Scientist: The target is an ester cyclase from Burkholderiaceae: MEHLHEMPHSPQRRLIVDFYRAIAAHDIELLRTVVSRDWQYIPAISNDQFGPDQLIPAFKRLASGLRKMKIDLLDVLVSDDRVAVRASVSGTQIGPIIGVAATSKPIKFAVHAFHEVKNGKIMRTWHLEDWLSVLQQIGRTP

The starting binder is a nanobody: DVQLQASGGGSVQAGGSLRLSCVASQNIQHSLLVGWYRQVPGSQRERVALIFMGVIIKAGSVEGRFTISRDNAKNSIYLQMNNLKPEDSAVYYCRAALTRSYWGQGTQVTVSS

This is the structural model for those sequences.
């Protein structure tokens, strides 16, 4: 069976692929072009919302802490202005991550997200990361 | 589970300073989000200053006047408040979150003209 999420025809799909590619590659210029100036990032743990000036540095810190950071898009589903993503993030911890100094251990964790696309840019992102699994993998429990 | 104890509030004249402290009963160094919120009766709790994924985020109204910090060895979160204004009067709540949020009980800050 073909990977349906691998069919590259939707502008919304391409935008989201570029978003995750930019994060994994430390490509800040691309990241800023794919998100709206008014982009709102909404983490699953909070009702707070954060803009690009707050989140782009956070993504840069995460990527710098993972050697060979890879984001595998396992499912990308497009319906009108919504894009749903199931992804896996992996890498080797070579820098601080969520208060834990580098362990040189490999980590792999799930990401589930919904993105809203408006005017050819990502306008809103609801993002869930399995940080508890990360802590367990590097020898820490909250 | 995790208990947060907020303290350091009080009454102060406009232009004065206060330092709020929040001590956790357990290690919170791995929290994805720590920070301070405030609430005036009849209003929603509003964001004051946070550390989220290692990035400091402040409300515009407190920029240049308030400084958030943490001391992981003491399981503590701090808010240094300088040049206080009457509109800063509120109950201040600390928060720590990883998979769920934990809140302090609040500490009252009252700034008089």
């Amino acid at each position: 069976m073909e990977h349906l999420h691998e069919m590259p025809h939707s502008p919304q799909r391409r935008l989201i692929v570029d978003f995750y590619r930019a994060i994994a590659a430390h490509d800040i210029e691309l990241l800023r072009t794919v998100v709206s100036r008014d982009w709102q990032y909404i983490p699953a743990i909070s009702n707070d919302q954060f803009g690009p000036d707050q989140l782009i540095p956070a993504f840069k810190r995460l990527a710098s802490g993972l050697r060979k950071m890879k984001i595998d898009l396992l499912d990308v589903l497009v319906s009108d202005d919504r894009v749903a993503v199931r992804a896996s993030v992996s890498g080797t911890q070579i820098g601080p991550i969520i208060g834990v100094a580098a362990t040189s251990k490999p980590i792999k964790f799930a990401v589930h997200a919904f993105h809203e696309v408006k005017n050819g840019k990502i306008m809103r992102t609801w993002h869930l990361e399995d940080w508890l699994s990360v802590l367990q993998q590097i020898g820490r429990t909250p | 589970d995790v208990q947060l104890q907020a303290s350091g509030g009080g009454s102060v004249q406009a232009g004065g300073s206060l330092r709020l402290s929040c001590v956790a009963s357990q290690n919170i160094q791995h929290s994805l989000l720590v920070g301070w919120y405030r609430q005036v009766p009849g209003s929603q709790r509003e964001r004051v200053a946070l550390i989220f994924m290692g990035v400091i985020i402040k409300a515009g109204s407190v920029e240049g006047r308030f400084t958030i910090s943490r001391d992981n060895a003491k399981n503590s979160i701090y808010l240094q408040m300088n040049n206080l204004k009457p509109e800063d009067s509120a109950v201040y709540y600390c928060r720590a979150a990883l998979t769920r949020s934990y809140w302090g009980q609040g500490t009252q800050v009252t700034v008089s003209s």

Where do they meet?

Colleague: Numbering each chain sequentially, without an antibody scheme, the binder's CDR2 lies against target Phe50 and the helix around Ala58. Its framework and CDR3 meet the target loop bearing Asp48, while CDR1 reaches target Ile45, Ile98, Trp131 and Leu135. All structures and outcomes here are computed, not measured.

Scientist: The first step changes binder His30→Tyr and Lys58→Arg. What happens?

Colleague: His30 hydrogen-bonds to the target's Ile98 backbone and touches Leu135 and Arg140; Lys58 has no lasting partner. The ranking is essentially unchanged, so the start remains the working design. Tyrosine loses the hydrogen bond but adds target Val100 and Pro142, perhaps an even trade. Arg58 also finds no lasting partner.

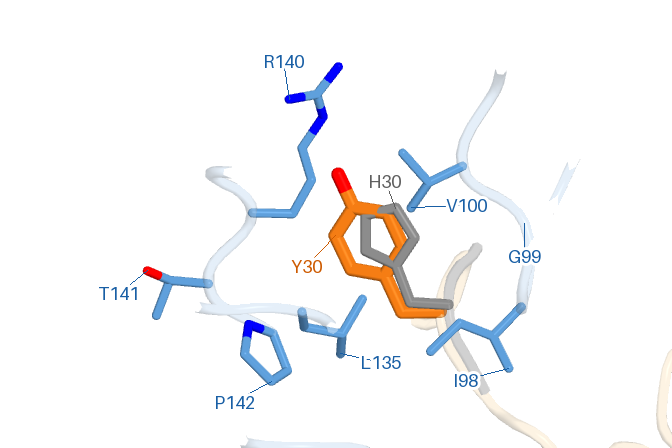
His30→Tyr near target Ile98, Val100 and Leu135, with the old side chain gray, the new orange and target residues blue. Only one of the repeated predictions is pictured each time, with dashes for its possible hydrogen bonds; the text goes by what most predictions agree on, which may be fewer bonds.

Scientist: What about Phe52→Val with Ile57→Tyr, in CDR2?

Colleague: Phe52 rests against target Tyr41, Pro43, Phe50 and Leu55, and Ile57 against Phe50 and Gln54. This is a far poorer predicted binder. Valine keeps only Phe50 and tyrosine only Gln54. Lost hydrophobic packing is the likely cause, though either change could be responsible.

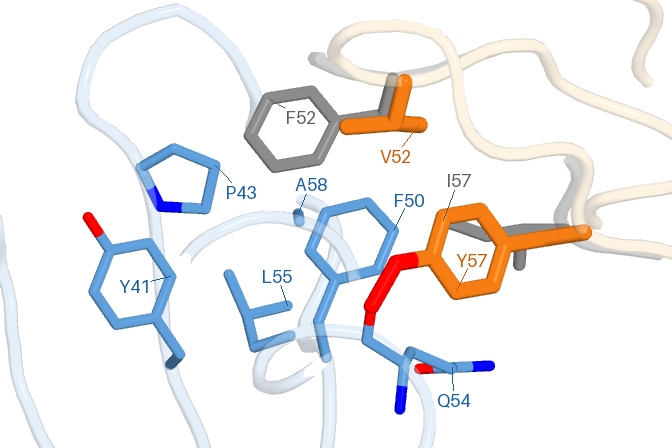
Phe52→Val and Ile57→Tyr near target Pro43, Phe50 and Gln54.

Scientist: And Arg95→Lys, in CDR3?

Colleague: Arg95 hydrogen-bonds to target Ser46 and forms a salt bridge with Asp48. The change is computed to be favorable and enters the working design. Lysine keeps both interactions, and binder Leu33 gains contact with Asp48. A slimmer cation may fit this loop more comfortably.

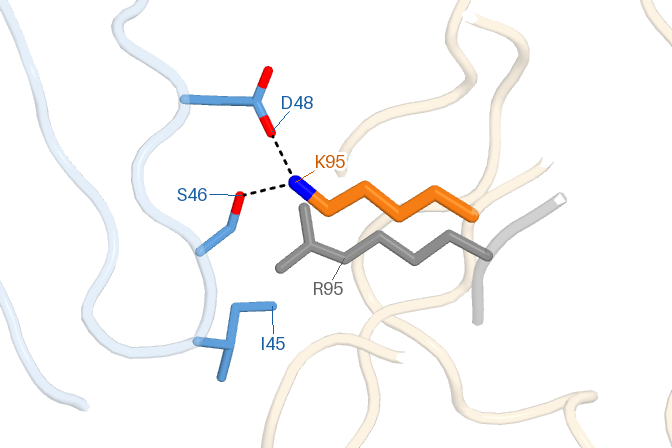
Arg95→Lys beside target Ile45, Ser46 and Asp48.

Scientist: How do Phe52→Tyr and Val55→Ala fare?

Colleague: Here Phe52 touches target Pro43, Phe50 and Leu55, while Val55, also in CDR2, touches Pro57 and Ala58. The pair ranks higher, and both are carried forward. Tyrosine exchanges Leu55 for Ala58, and alanine keeps valine's partners. A smaller neighbor may let the ring settle against the helix, but neither change can be credited alone.

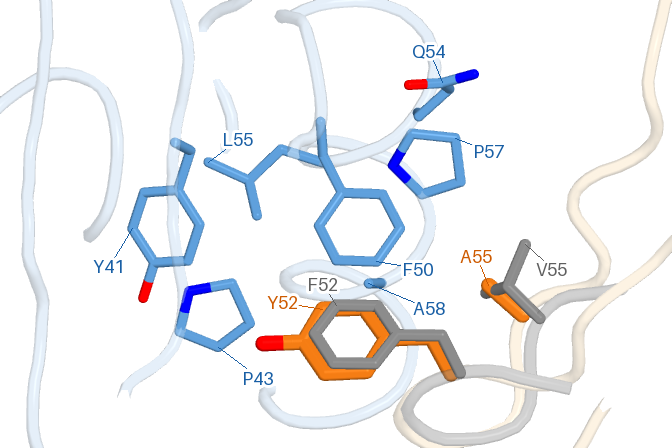
Phe52→Tyr and Val55→Ala near target Phe50, Pro57 and Ala58.

Scientist: What does Met53→Leu do in CDR2?

Colleague: Met53 contacts Ala58 and Leu62 on the target helix. Predicted binding stays about level, so methionine remains. Leucine meets target Phe59 instead, and binder Ala55 loses target Pro57. One hydrophobic arrangement seems to substitute for another.

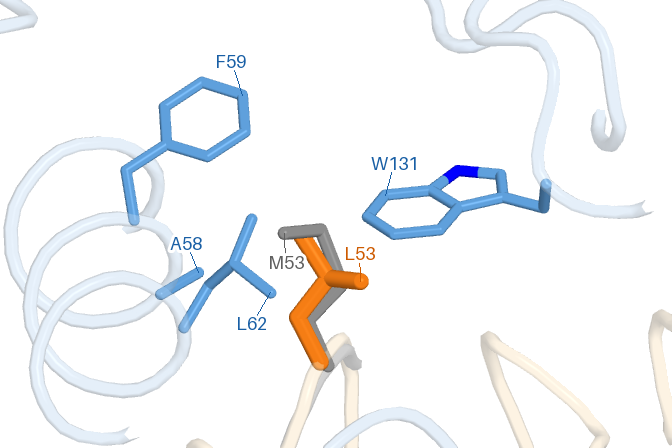
Met53→Leu near target Ala58, Phe59 and Leu62.

Scientist: And Leu33→Ile, in CDR1?

Colleague: Leu33 only grazes target Ile45, Ser46, Asp48 and Phe50. The change is computed to be neutral and is not kept. Isoleucine sits more firmly against Ile45 and Phe50, so closer contact alone need not bring a gain.

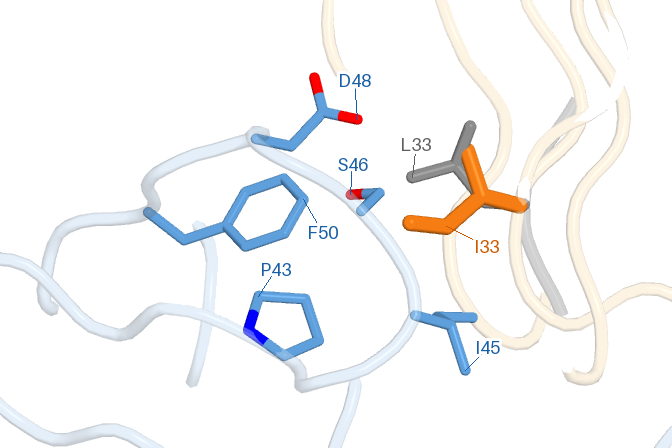
Leu33→Ile near target Ile45, Asp48 and Phe50.

Scientist: What of Leu32→His with Tyr52→Asn?

Colleague: Leu32, in CDR1, lies among target Ile45, Ile98 and Trp131; Tyr52 meets Pro43, Phe50 and Ala58. The pair is predicted to destabilize the complex severely. The binder cannot be placed reliably, so its new contacts are unknown. Putting more polar groups into these greasy patches is plausibly costly.

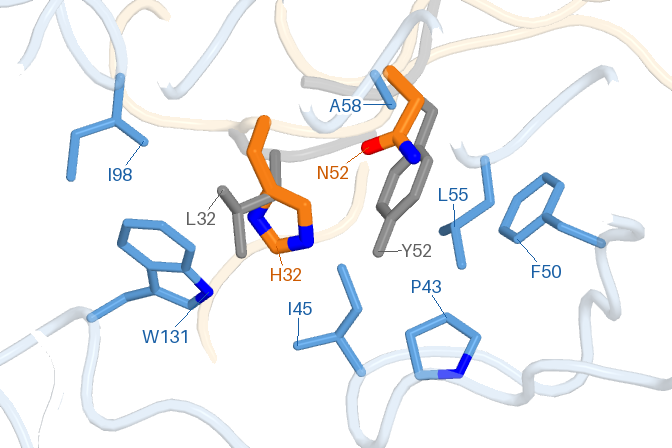
Leu32→His and Tyr52→Asn, laid onto the earlier design's pose, near target Ile45, Phe50 and Trp131.

Scientist: How about Gln29→Ser with Ile57→Leu?

Colleague: Gln29, in CDR1, brushes target Ile98 and Gly99, while Ile57 leans on Phe50 and Gln54. The ranking hardly moves, and the working design stands. Both replacements keep the same partners, probably because one remains polar and the other aliphatic.

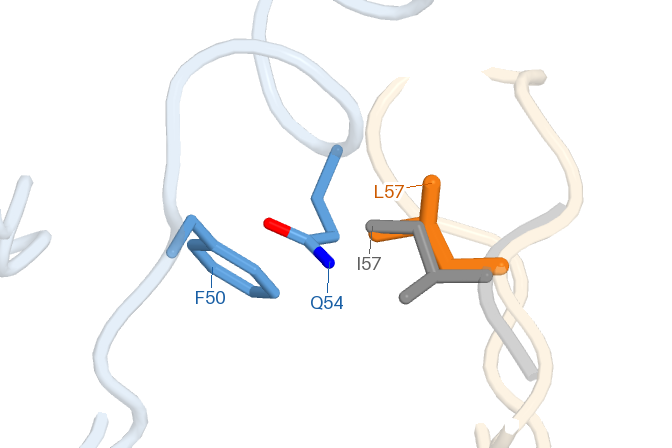
Ile57→Leu beside target Phe50 and Gln54.

Scientist: And Gln29→Leu?

Colleague: Gln29 has only that light contact with target Ile98 and Gly99. This variant ranks lower. Leucine just skims Ile98, binder Leu32 loses Ile98, and binder Met53 trades target Leu62 for Phe59. A hydrophobic group at this edge may bury too little to offset disturbed packing elsewhere.

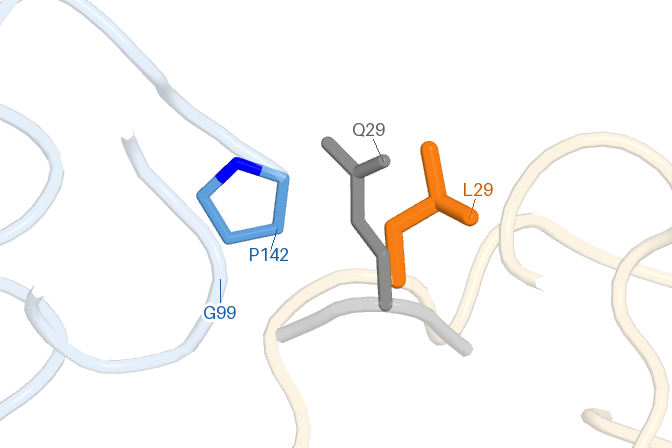
Gln29→Leu near target Gly99 and Pro142.

Scientist: What comes of Thr99→Phe, in CDR3?

Colleague: Thr99 scarcely reaches target Ile45. The variant is a comparable predicted binder, so threonine stays. The ring spreads across target Trp131, Leu132, Leu135 and Pro142, and the contacts do not explain why that earns nothing.

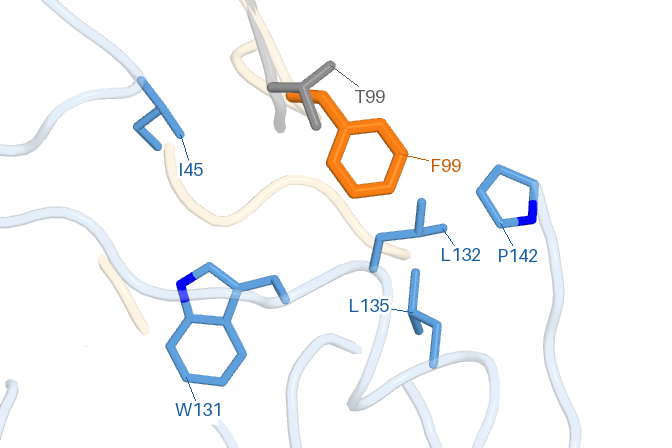
Thr99→Phe near target Trp131, Leu132 and Leu135.

Scientist: What about Gln29→Tyr?

Colleague: Again, glutamine lightly meets target Ile98 and Gly99. The change is computed to be unfavorable. Tyrosine lies against Gly99, and binder Met53 gains target Phe59. Taken with serine and leucine, this suggests the position prefers a modest polar side chain to hydrophobic bulk.

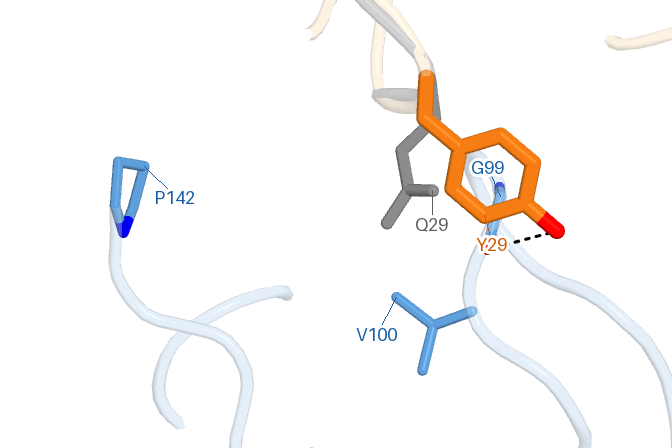
Gln29→Tyr near target Gly99, Val100 and Pro142.

Scientist: How does a step combining His30→Phe and Leu33→Asn do?

Colleague: His30 bonds to the target's Ile98 backbone and touches Leu135; Leu33 skirts Ile45, Ser46, Asp48 and Phe50. It ranks far lower. Phenylalanine touches target Leu135, Arg140 and Pro142 but cannot make that hydrogen bond. Asparagine bonds to Ser46 and Asp48, yet binder Leu32 and Ser101 lose their respective packing and hydrogen bond with Ile45, and binder Tyr37 loses its packing against Asp48. The new bonds probably cannot repay these losses, whichever change causes them.

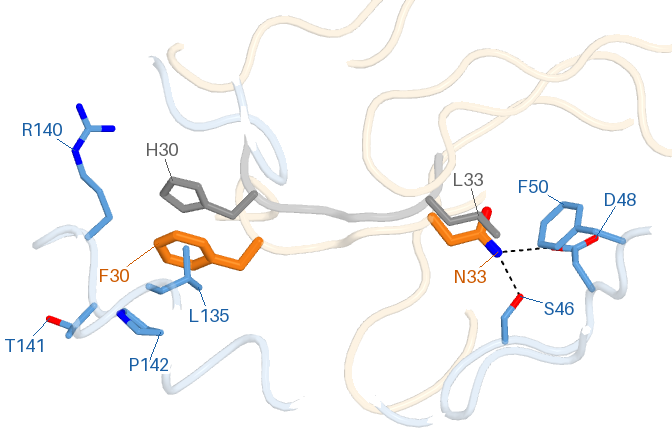
His30→Phe and Leu33→Asn near target Ser46, Asp48 and Leu135.

Scientist: And binder Leu50→Phe with Tyr52→Phe?

Colleague: Both CDR2 residues touch target Phe50, and Tyr52 also meets Pro43 and Ala58. The pair is computed to be strongly unfavorable. Those contacts persist, but binder Arg47 loses target Phe50, while binder Met53 gains Phe59. The larger residue at binder position 50 may crowd Arg47, although the missing hydroxyl could matter too.

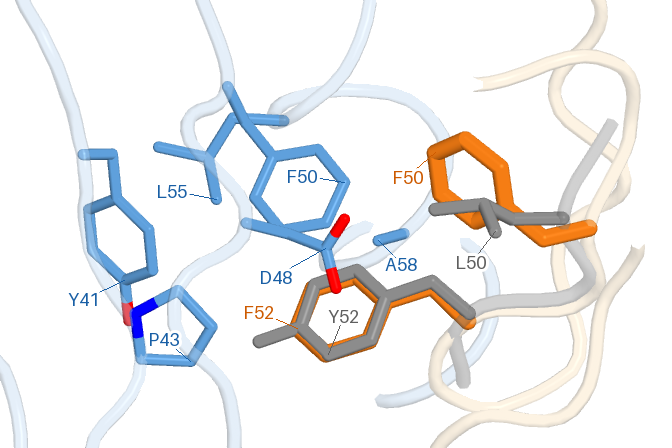
Leu50→Phe and Tyr52→Phe near target Pro43, Phe50 and Ala58.

Scientist: What happens with Tyr52→Val and Met53→Trp?

Colleague: Tyr52 covers target Pro43, Phe50 and Ala58, and Met53 meets Ala58 and Leu62. The result is a much poorer predicted binder. Tryptophan reaches target Tyr41, Leu55, Ala58, Phe59, Leu62 and Trp131, but valine retains only Phe50, and binder Ala55 loses Pro57. Every variant lacking a ring at 52 fares badly, suggesting the ring matters, though each carries another change.

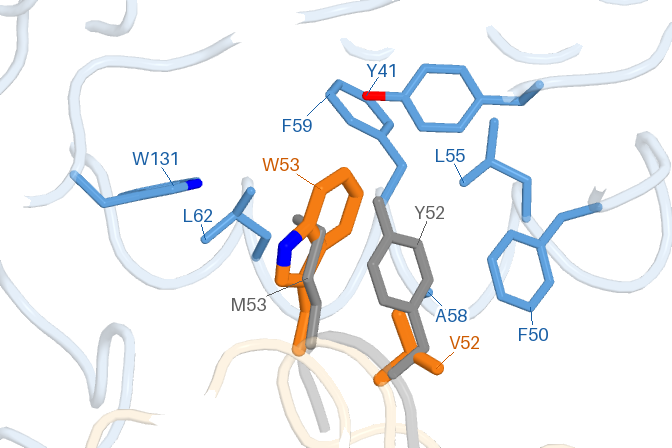
Tyr52→Val and Met53→Trp near target Phe50, Phe59 and Trp131.

Scientist: And Leu32→Val with Met53→Leu?

Colleague: Leu32 touches target Ile45, Ile98 and Trp131, and Met53 touches Ala58 and Leu62. Together the changes are predicted to stabilize the complex, and both join the working design. Valine keeps Ile45 and Trp131, while leucine meets Ala58, Phe59 and Trp131. Binder Leu98 gains target Leu135, and binder Ser101 adds a backbone-to-backbone hydrogen bond with Ile45, although binder Tyr52 and Ala55 lose Pro43 and Pro57, respectively. Since Met53→Leu alone is neutral, the smaller valine may let the surfaces settle together, possibly with leucine's help.

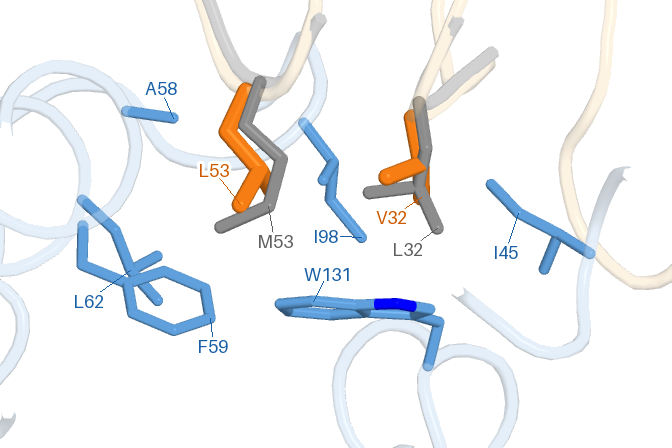
Leu32→Val and Met53→Leu near target Ile45, Phe59 and Trp131.

Scientist: Which design ranks highest overall?

Colleague: The one carrying Leu32→Val, Phe52→Tyr, Met53→Leu, Val55→Ala and Arg95→Lys: DVQLQASGGGSVQAGGSLRLSCVASQNIQHSVLVGWYRQVPGSQRERVALIYLGAIIKAGSVEGRFTISRDNAKNSIYLQMNNLKPEDSAVYYCKAALTRSYWGQGTQVTVSS

It is a far better predicted binder than the start, with a confidently modelled interface.

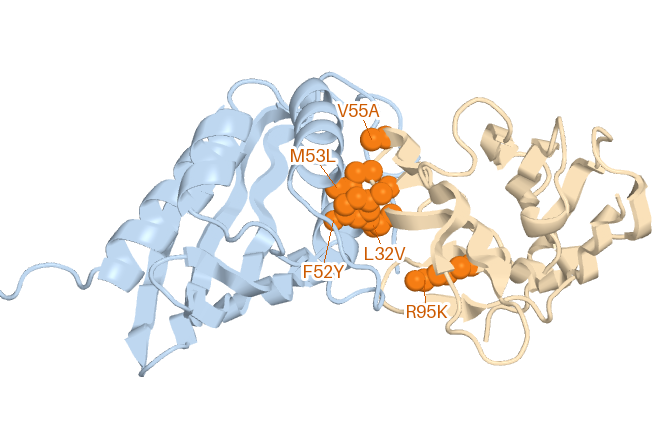
The final complex, with the target pale blue, the binder pale orange and side chains differing from the start as orange spheres.

Scientist: So what does this target want from a binder?

Colleague: The predictions favor an aromatic residue at binder position 52, with aliphatic Leu50 and Ile57, around target Phe50. They favor compact hydrophobic residues nearby: Val32 with Leu53 at target Trp131, and Ala55, alongside Tyr52, against the helix. Target Asp48 is best served by binder Lys95, with framework Tyr37 and Arg47, while binder His30 and Ser101 hydrogen-bond to the target backbone.

They disfavor hydrophobic bulk at binder position 29, and paired changes that remove the ring at 52, make 32 polar, enlarge 50 or sacrifice His30's hydrogen bond. Extra contact, as at 33 or 99, brings no predicted gain by itself.